# Substitutions in a minibinder against an XRE family transcriptional regulator

The target is an XRE family transcriptional regulator from Bacilli.

Target sequence: MDELRSISELRESYCLSQKELAEILGISSKTLWNYEQDSSNIPNAVLSKIMIVFEVKYDQIFLGKKYEKNVLKRQIIFDRAAQLKNSAHDETCATSA

Starting minibinder: SSELARYLRRLLKRFGRYIEEQAAEAKRSGSPEAKREVARLRRVYERLQEELREEEEAEAAQQ

Structure prediction before any mutation:
């Protein structure tokens, strides 16, 4: 699974404040803040604007609760660490031989 | 984990509805680009379904 970006990560990558992005999306800053905490139920009309503004596709956006993204980020690192251990183990065995 | 499986179930449900909406729009417009995007999205959906099955099997093995 490629790296997904949350709405807040997309906004921050373009150095936008919540107020600025909210104005672009046609929603209140409070509404944007709520979607940044939990994007599970973001309306498709708003999501379509996000896809256009940030030039991203549906499957490149993380849609969920903030803590769920943290769980996924941890899983990615542990999977990479497991693969690194396997590669280092194999290389170590070859070197010892 | 049960948390990842729960997330994937919810994601697939929402993603499935989005894909159906995009498929209907592509049919109405006749746009080849829209039809190709729907096909791509369906392949992503299938990959996520496989990830969910793997996660559910891992959970069952821990029973």

All structures and outcomes here are computed predictions, and experiments might show something different.

1. The first candidate makes Y18->M in helix 1 of the binder, where the tyrosine rests against target M51 and Y58. Relative to the starting design, our first incumbent, it is predicted to bind far worse. No reliable placement on the target emerges, which suggests that a flexible methionine cannot replace the broad aromatic ring. Y18 stays.

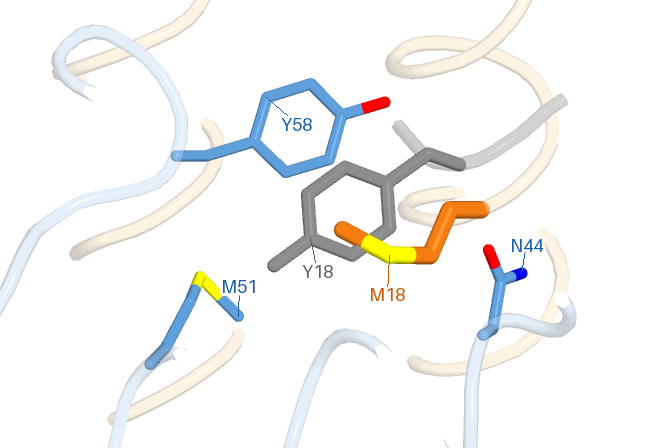
Y18->M near target N44, M51 and Y58, with the old side chain gray, the new one orange and target residues blue. Only one of the repeated predictions is pictured each time, with dashes for its possible hydrogen bonds; the text follows the consensus of the predictions, so the two can differ.

2. E3->R reverses the charge of a helix 1 residue that lies against target V71. The candidate is a comparable predicted hit to the incumbent. Arginine keeps the V71 contact, and binder L4 now reaches target Q75. Either long, charged side chain seems acceptable here, and E3 is retained.

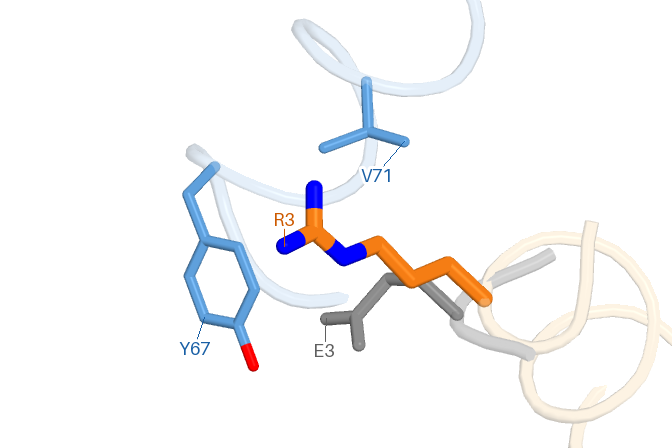
E3->R beside target Y67 and V71.

3. R14->K changes a helix 1 arginine that hydrogen-bonds to target Y58 and the backbone of S40 and I42, while touching I42 and L63. Modelled binding remains comparable. Lysine keeps the I42 backbone bond and lies against target Y58 and L63, so a slender, positive hydrogen-bond donor may be enough. The incumbent keeps R14.

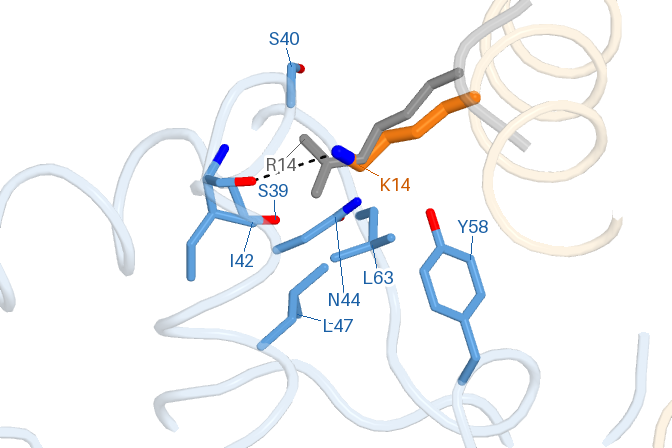
R14->K among target S40, I42, Y58 and L63.

4. R17->K alters a helix 1 residue with no persistent target contact. Predicted affinity is neither gained nor lost. Lysine finds no lasting partner either, and preserving the charge outside the interface probably changes little. R17 remains.

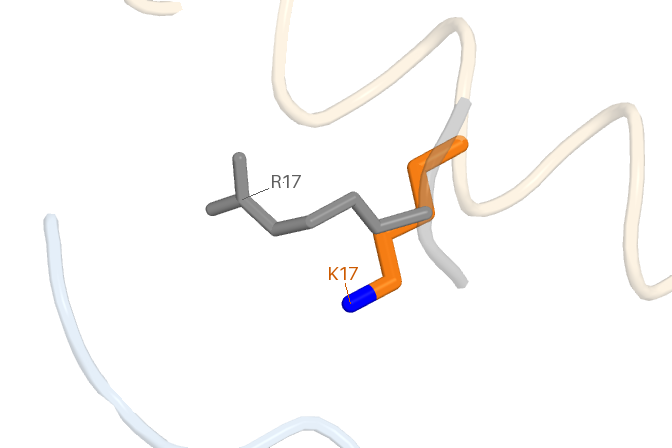
R17->K, with no target residue near enough to draw.

5. Y7->L replaces a helix 1 ring that sits against target F62 and L72. The candidate's computed affinity is far higher than the incumbent's. Leucine keeps both contacts and adds target E68 and V71. Binder L4 now meets target V71 and Q75, and binder R10 bonds to the target's L63 backbone, although binder E37 loses its salt bridge to target K57. The smaller side chain may let the helix settle more snugly. This becomes the incumbent.

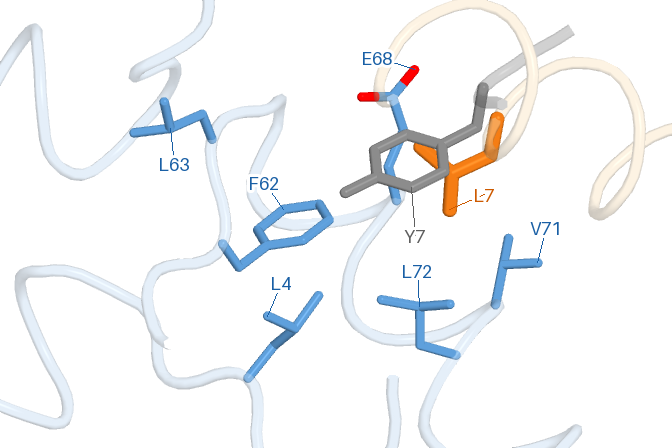
Y7->L with target F62, E68, V71 and L72.

6. L4->R puts a charge on the helix 1 position touching target V71 and Q75. Relative to the incumbent, it is expected to bind worse. The binder shifts, and arginine touches target C15, bonds to its backbone and pairs with target E20. Binder E3 leaves target V71, binder L7 leaves target E68, and binder R10 loses its backbone bond. The new contacts apparently do not repay these losses, and the incumbent stands.

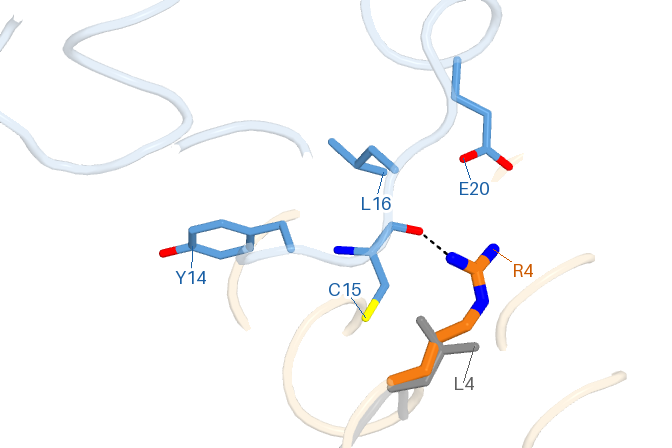
L4->R near target C15 and E20, with the old binder overlaid on the new pose.

7. L7->F returns a ring to helix 1, where leucine touches target F62, E68, V71 and L72. This candidate is a weaker predicted hit than the incumbent. Phenylalanine keeps only F62 and E68, and other losses include binder R10's bond to the target's L63 backbone. In this design, leucine's shape seems to fit better than either ring, and it stays.

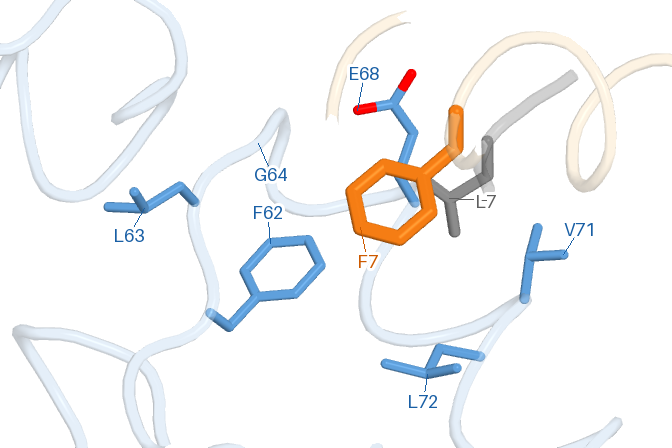
L7->F with target F62, E68, V71 and L72.

8. E3->L removes the charge from the helix 1 residue beside target V71. Modelled binding deteriorates sharply. Leucine still touches V71, but binder L4 loses target V71 and Q75, and binder R10 loses its backbone bond. Matching a hydrophobic side chain to a hydrophobic neighbour may here disturb how the helix sits. E3 is kept.

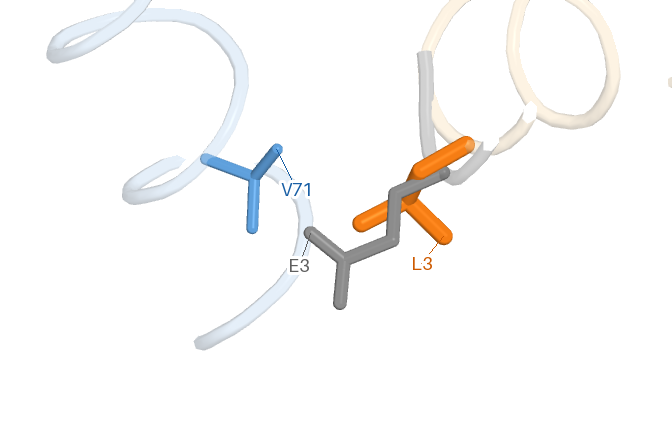
E3->L beside target V71.

9. E3->V, R14->H and E21->D arrive together in helix 1. Binder E3 touches target V71, and binder E21 hydrogen-bonds to target N44. Binder R14 bonds to target N44, Y58 and the S40 and I42 backbone. Much predicted affinity is lost, and no bound arrangement can be trusted. The shorter side chains may fall short of their partners, though none can be blamed individually. The incumbent is unchanged.

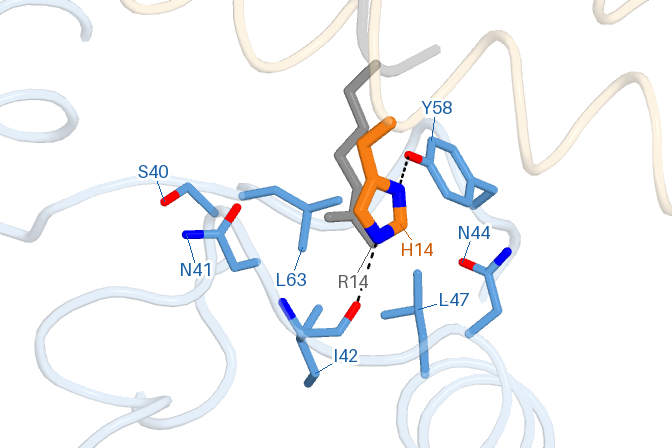
R14->H among target S40, I42, N44 and Y58.

10. This candidate combines L4->R and L11->Y in helix 1 with V44->A in helix 2. Binder L4 touches target V71 and Q75, binder L11 only grazes target M1, F62 and L63, and binder V44 meets target D59. Computed affinity is higher than the incumbent's. Y11 nestles against target M1, L4 and Y58 and hydrogen-bonds to the backbone of Y58 and I61. Binder R4 and R6 form salt bridges with target D2 and E68 respectively, and A44 still touches target D59. Some contacts go, including binder L7's with target F62. Tyrosine's mix of packing and hydrogen bonding is a plausible contributor, but its effect is not isolated. All three substitutions enter the incumbent, including one that fared worse alone.

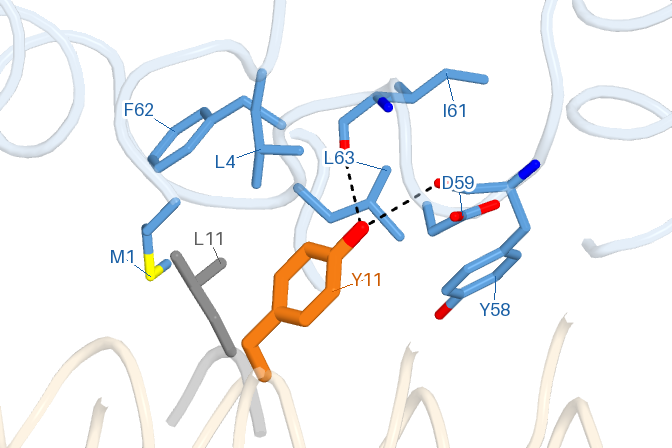
L11->Y among target M1, L4, Y58 and I61.

11. R14->W puts a bulky ring in helix 1, where arginine bonds to target N44, Y58 and the S40 and I42 backbone. Relative to the incumbent, it is predicted to bind far worse. Tryptophan leans on target S40 and L63 but makes none of those bonds, and binder A44 and E51 lose contacts too. Since lysine was tolerated earlier, the site probably favors a flexible, positive donor that can reach backbone carbonyls. R14 stays.

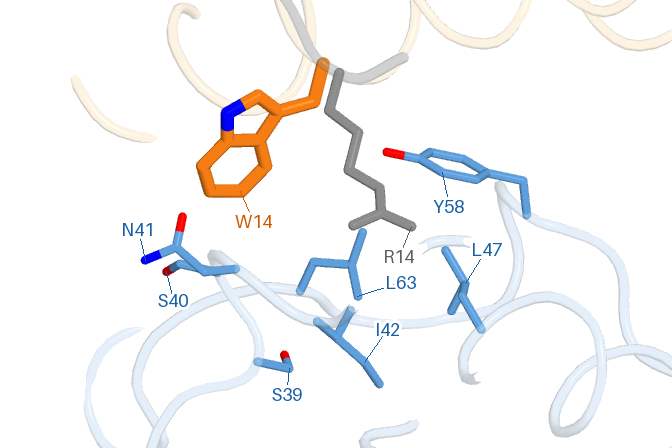
R14->W among target S40, I42, Y58 and L63.

12. R4->E in helix 1 accompanies R40->H and E51->L in helix 2. Binder R4 pairs with target D2, binder R40 pairs with target D59 and touches K57, and binder E51 bonds to the target's M1 backbone. The result is a far weaker predicted hit, with no dependable docking. Removing several polar links at once is a likely cause, though their shares are unknown. None of the substitutions is kept.

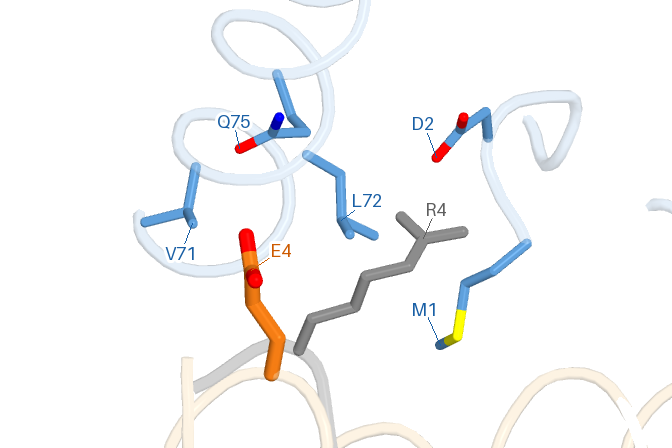
R4->E near target M1 and D2, with the candidate overlaid on the earlier design's pose.

13. L7->Y restores the original helix 1 residue where leucine now touches target E68 and L72. Modelled binding remains comparable. Tyrosine contacts target M1, F62, L63 and L72 and bonds to the L63 backbone. Binder R4 gains target L72, while binder R6 loses its salt bridge to target E68. Leucine's large advantage in candidate 5 thus appears to depend on the surrounding residues, which have since changed. The incumbent keeps L7.

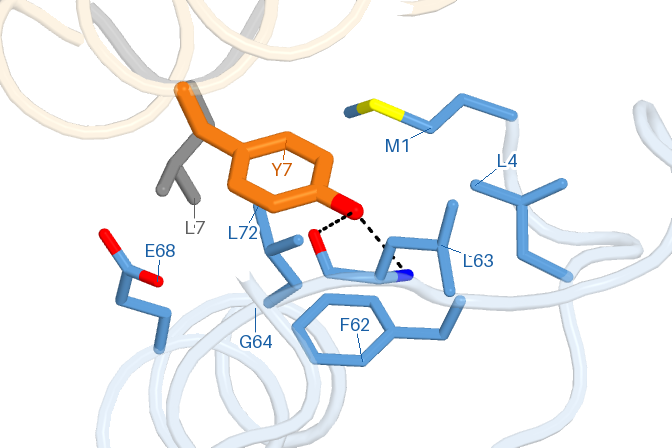
L7->Y with target M1, F62, L63 and L72.

14. L8->V and F15->V in helix 1 come with E37->Y in helix 2. Binder L8 touches target M1, binder F15 lies against target Y58 and D59, and binder E37 meets target K57. A great deal of predicted affinity is lost, and the binder's position becomes uncertain. The small valines may leave gaps in the packing, but the new tyrosine could also be responsible. All three are discarded.

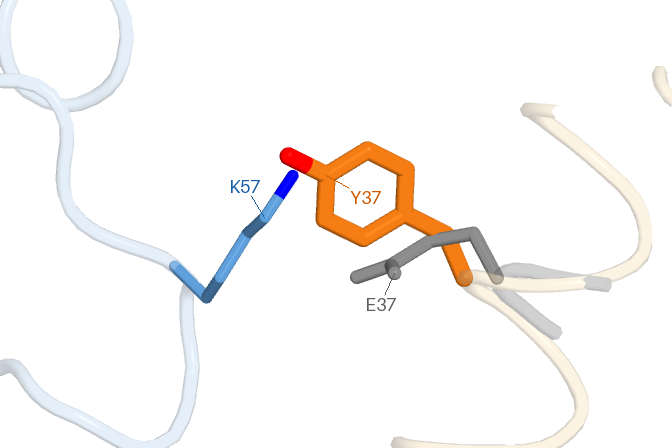
E37->Y beside target K57, with the candidate overlaid on the earlier design's pose.

15. R4->Y replaces the helix 1 arginine that pairs with target D2. Computed affinity is lower than the incumbent's. Tyrosine rests instead on target V71, L72 and Q75, and binder E3 is no longer close to the like charge of target E68. Neither change seems to make up for the salt bridge, which argues that R4 is useful in this setting. It stays.

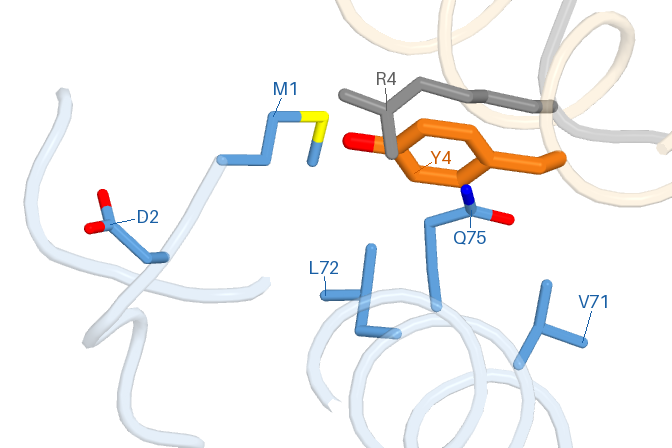
R4->Y with target D2, V71, L72 and Q75.

16. R4->E and E20->D in helix 1 join A60->E in helix 2. Of these binder residues, only R4 has a steady partner, target D2. Relative to the incumbent, the candidate is expected to bind far worse. E4 touches target L72 and Q75, while the other two still make no lasting contact. Losing the salt bridge and placing an acid near D2 is the likeliest explanation, although indirect effects of the other substitutions remain possible. The incumbent stands.

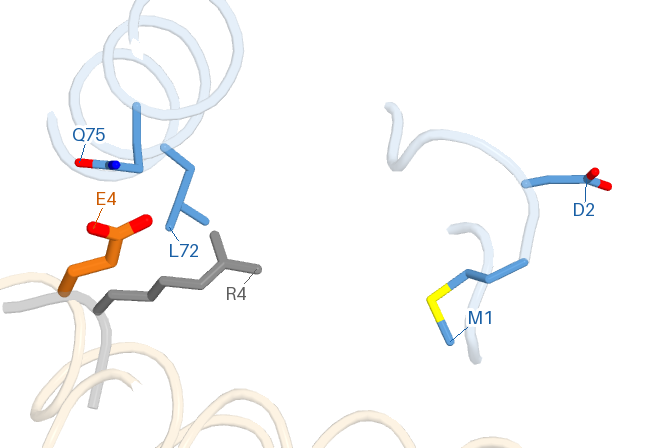
R4->E with target D2, L72 and Q75.

17. R6->L and L8->I in helix 1 are combined with A44->L in helix 2. Binder R6 pairs with target E68, while binder L8 and A44 touch target M1 and D59 respectively. This is a far weaker predicted hit than the incumbent. Neither L6 nor I8 holds a target contact. L44 still meets target D59, but binder F15 loses that residue and binder E51 loses its bond to target M1. The losses on both helices may add up, with no single culprit identifiable. Nothing is carried forward.

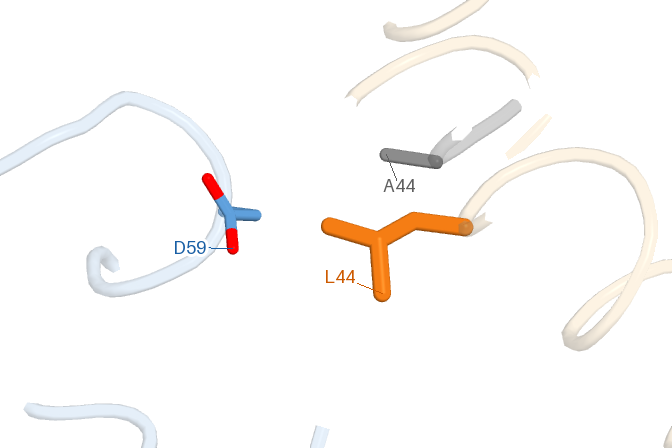
A44->L beside target D59.

18. L48->E adds a charge at a helix 2 position that only brushes target M1. Modelled binding deteriorates. Glutamate contacts M1 and bonds to its backbone, but binder Y11 loses its backbone bonds to target Y58 and I61, and binder A44 leaves target D59. A bond to the end of the target chain seems to come at the cost of more valuable ones. L48 remains.

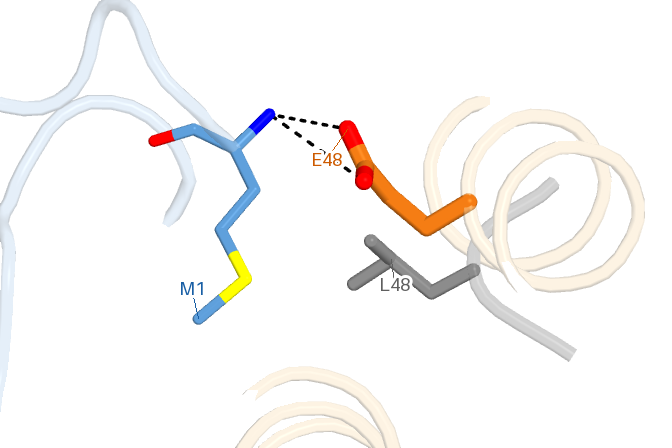
L48->E beside target M1.

19. R4->N, L7->V and Y18->L all fall in helix 1. Binder R4 pairs with target D2, binder L7 touches target E68 and L72, and binder Y18 rests on target M51 and Y58. Predicted affinity is lost by a wide margin, and no convincing complex forms. This echoes the removal of the Y18 ring in candidate 1, though the other substitutions may contribute. The incumbent is retained.

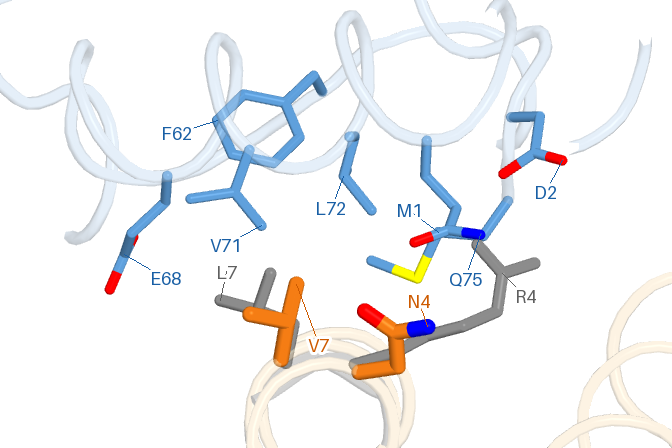
L7->V and R4->N near target D2, E68 and L72, with the candidate overlaid on the earlier design's pose.

The best design overall is candidate 10, which carries Y7->L together with L4->R, L11->Y and V44->A. It is predicted to bind far better than the starting design, and its interface is modelled with confidence.

Final sequence: SSERARLLRRYLKRFGRYIEEQAAEAKRSGSPEAKREVARLRRAYERLQEELREEEEAEAAQQ

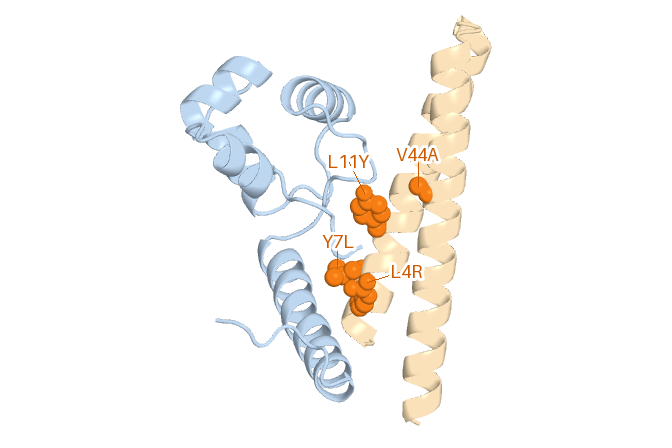
The final complex, with the target pale blue, the binder pale orange and side chains that differ from the start as orange spheres.

The predictions favor a binder whose first helix gathers aromatic side chains around target Y58. Binder Y18 also covers target M51, binder F15 reaches target D59, and binder Y11 combines packing with bonds to the target backbone. Of these, only Y18 is tested alone. Binder position 14 suits a long, positive hydrogen-bond donor facing the target's loop at S40 and I42. Leucine suits position 7, although tyrosine does about as well in the final setting.

Around this core, the predictions favor arginines at binder positions 4, 6, 10 and 40, facing target D2, E68 and D59, with R4 helpful only in the final setting. Binder E21 and E51 add hydrogen bonds to target N44 and M1. The changes to avoid in the binder are removing the ring at 18, putting a ring at 14, making position 3 hydrophobic and stripping the salt-bridging arginines. An extra contact, as with glutamate at 48, is also disfavored when it comes with the loss of hydrogen bonds in the core.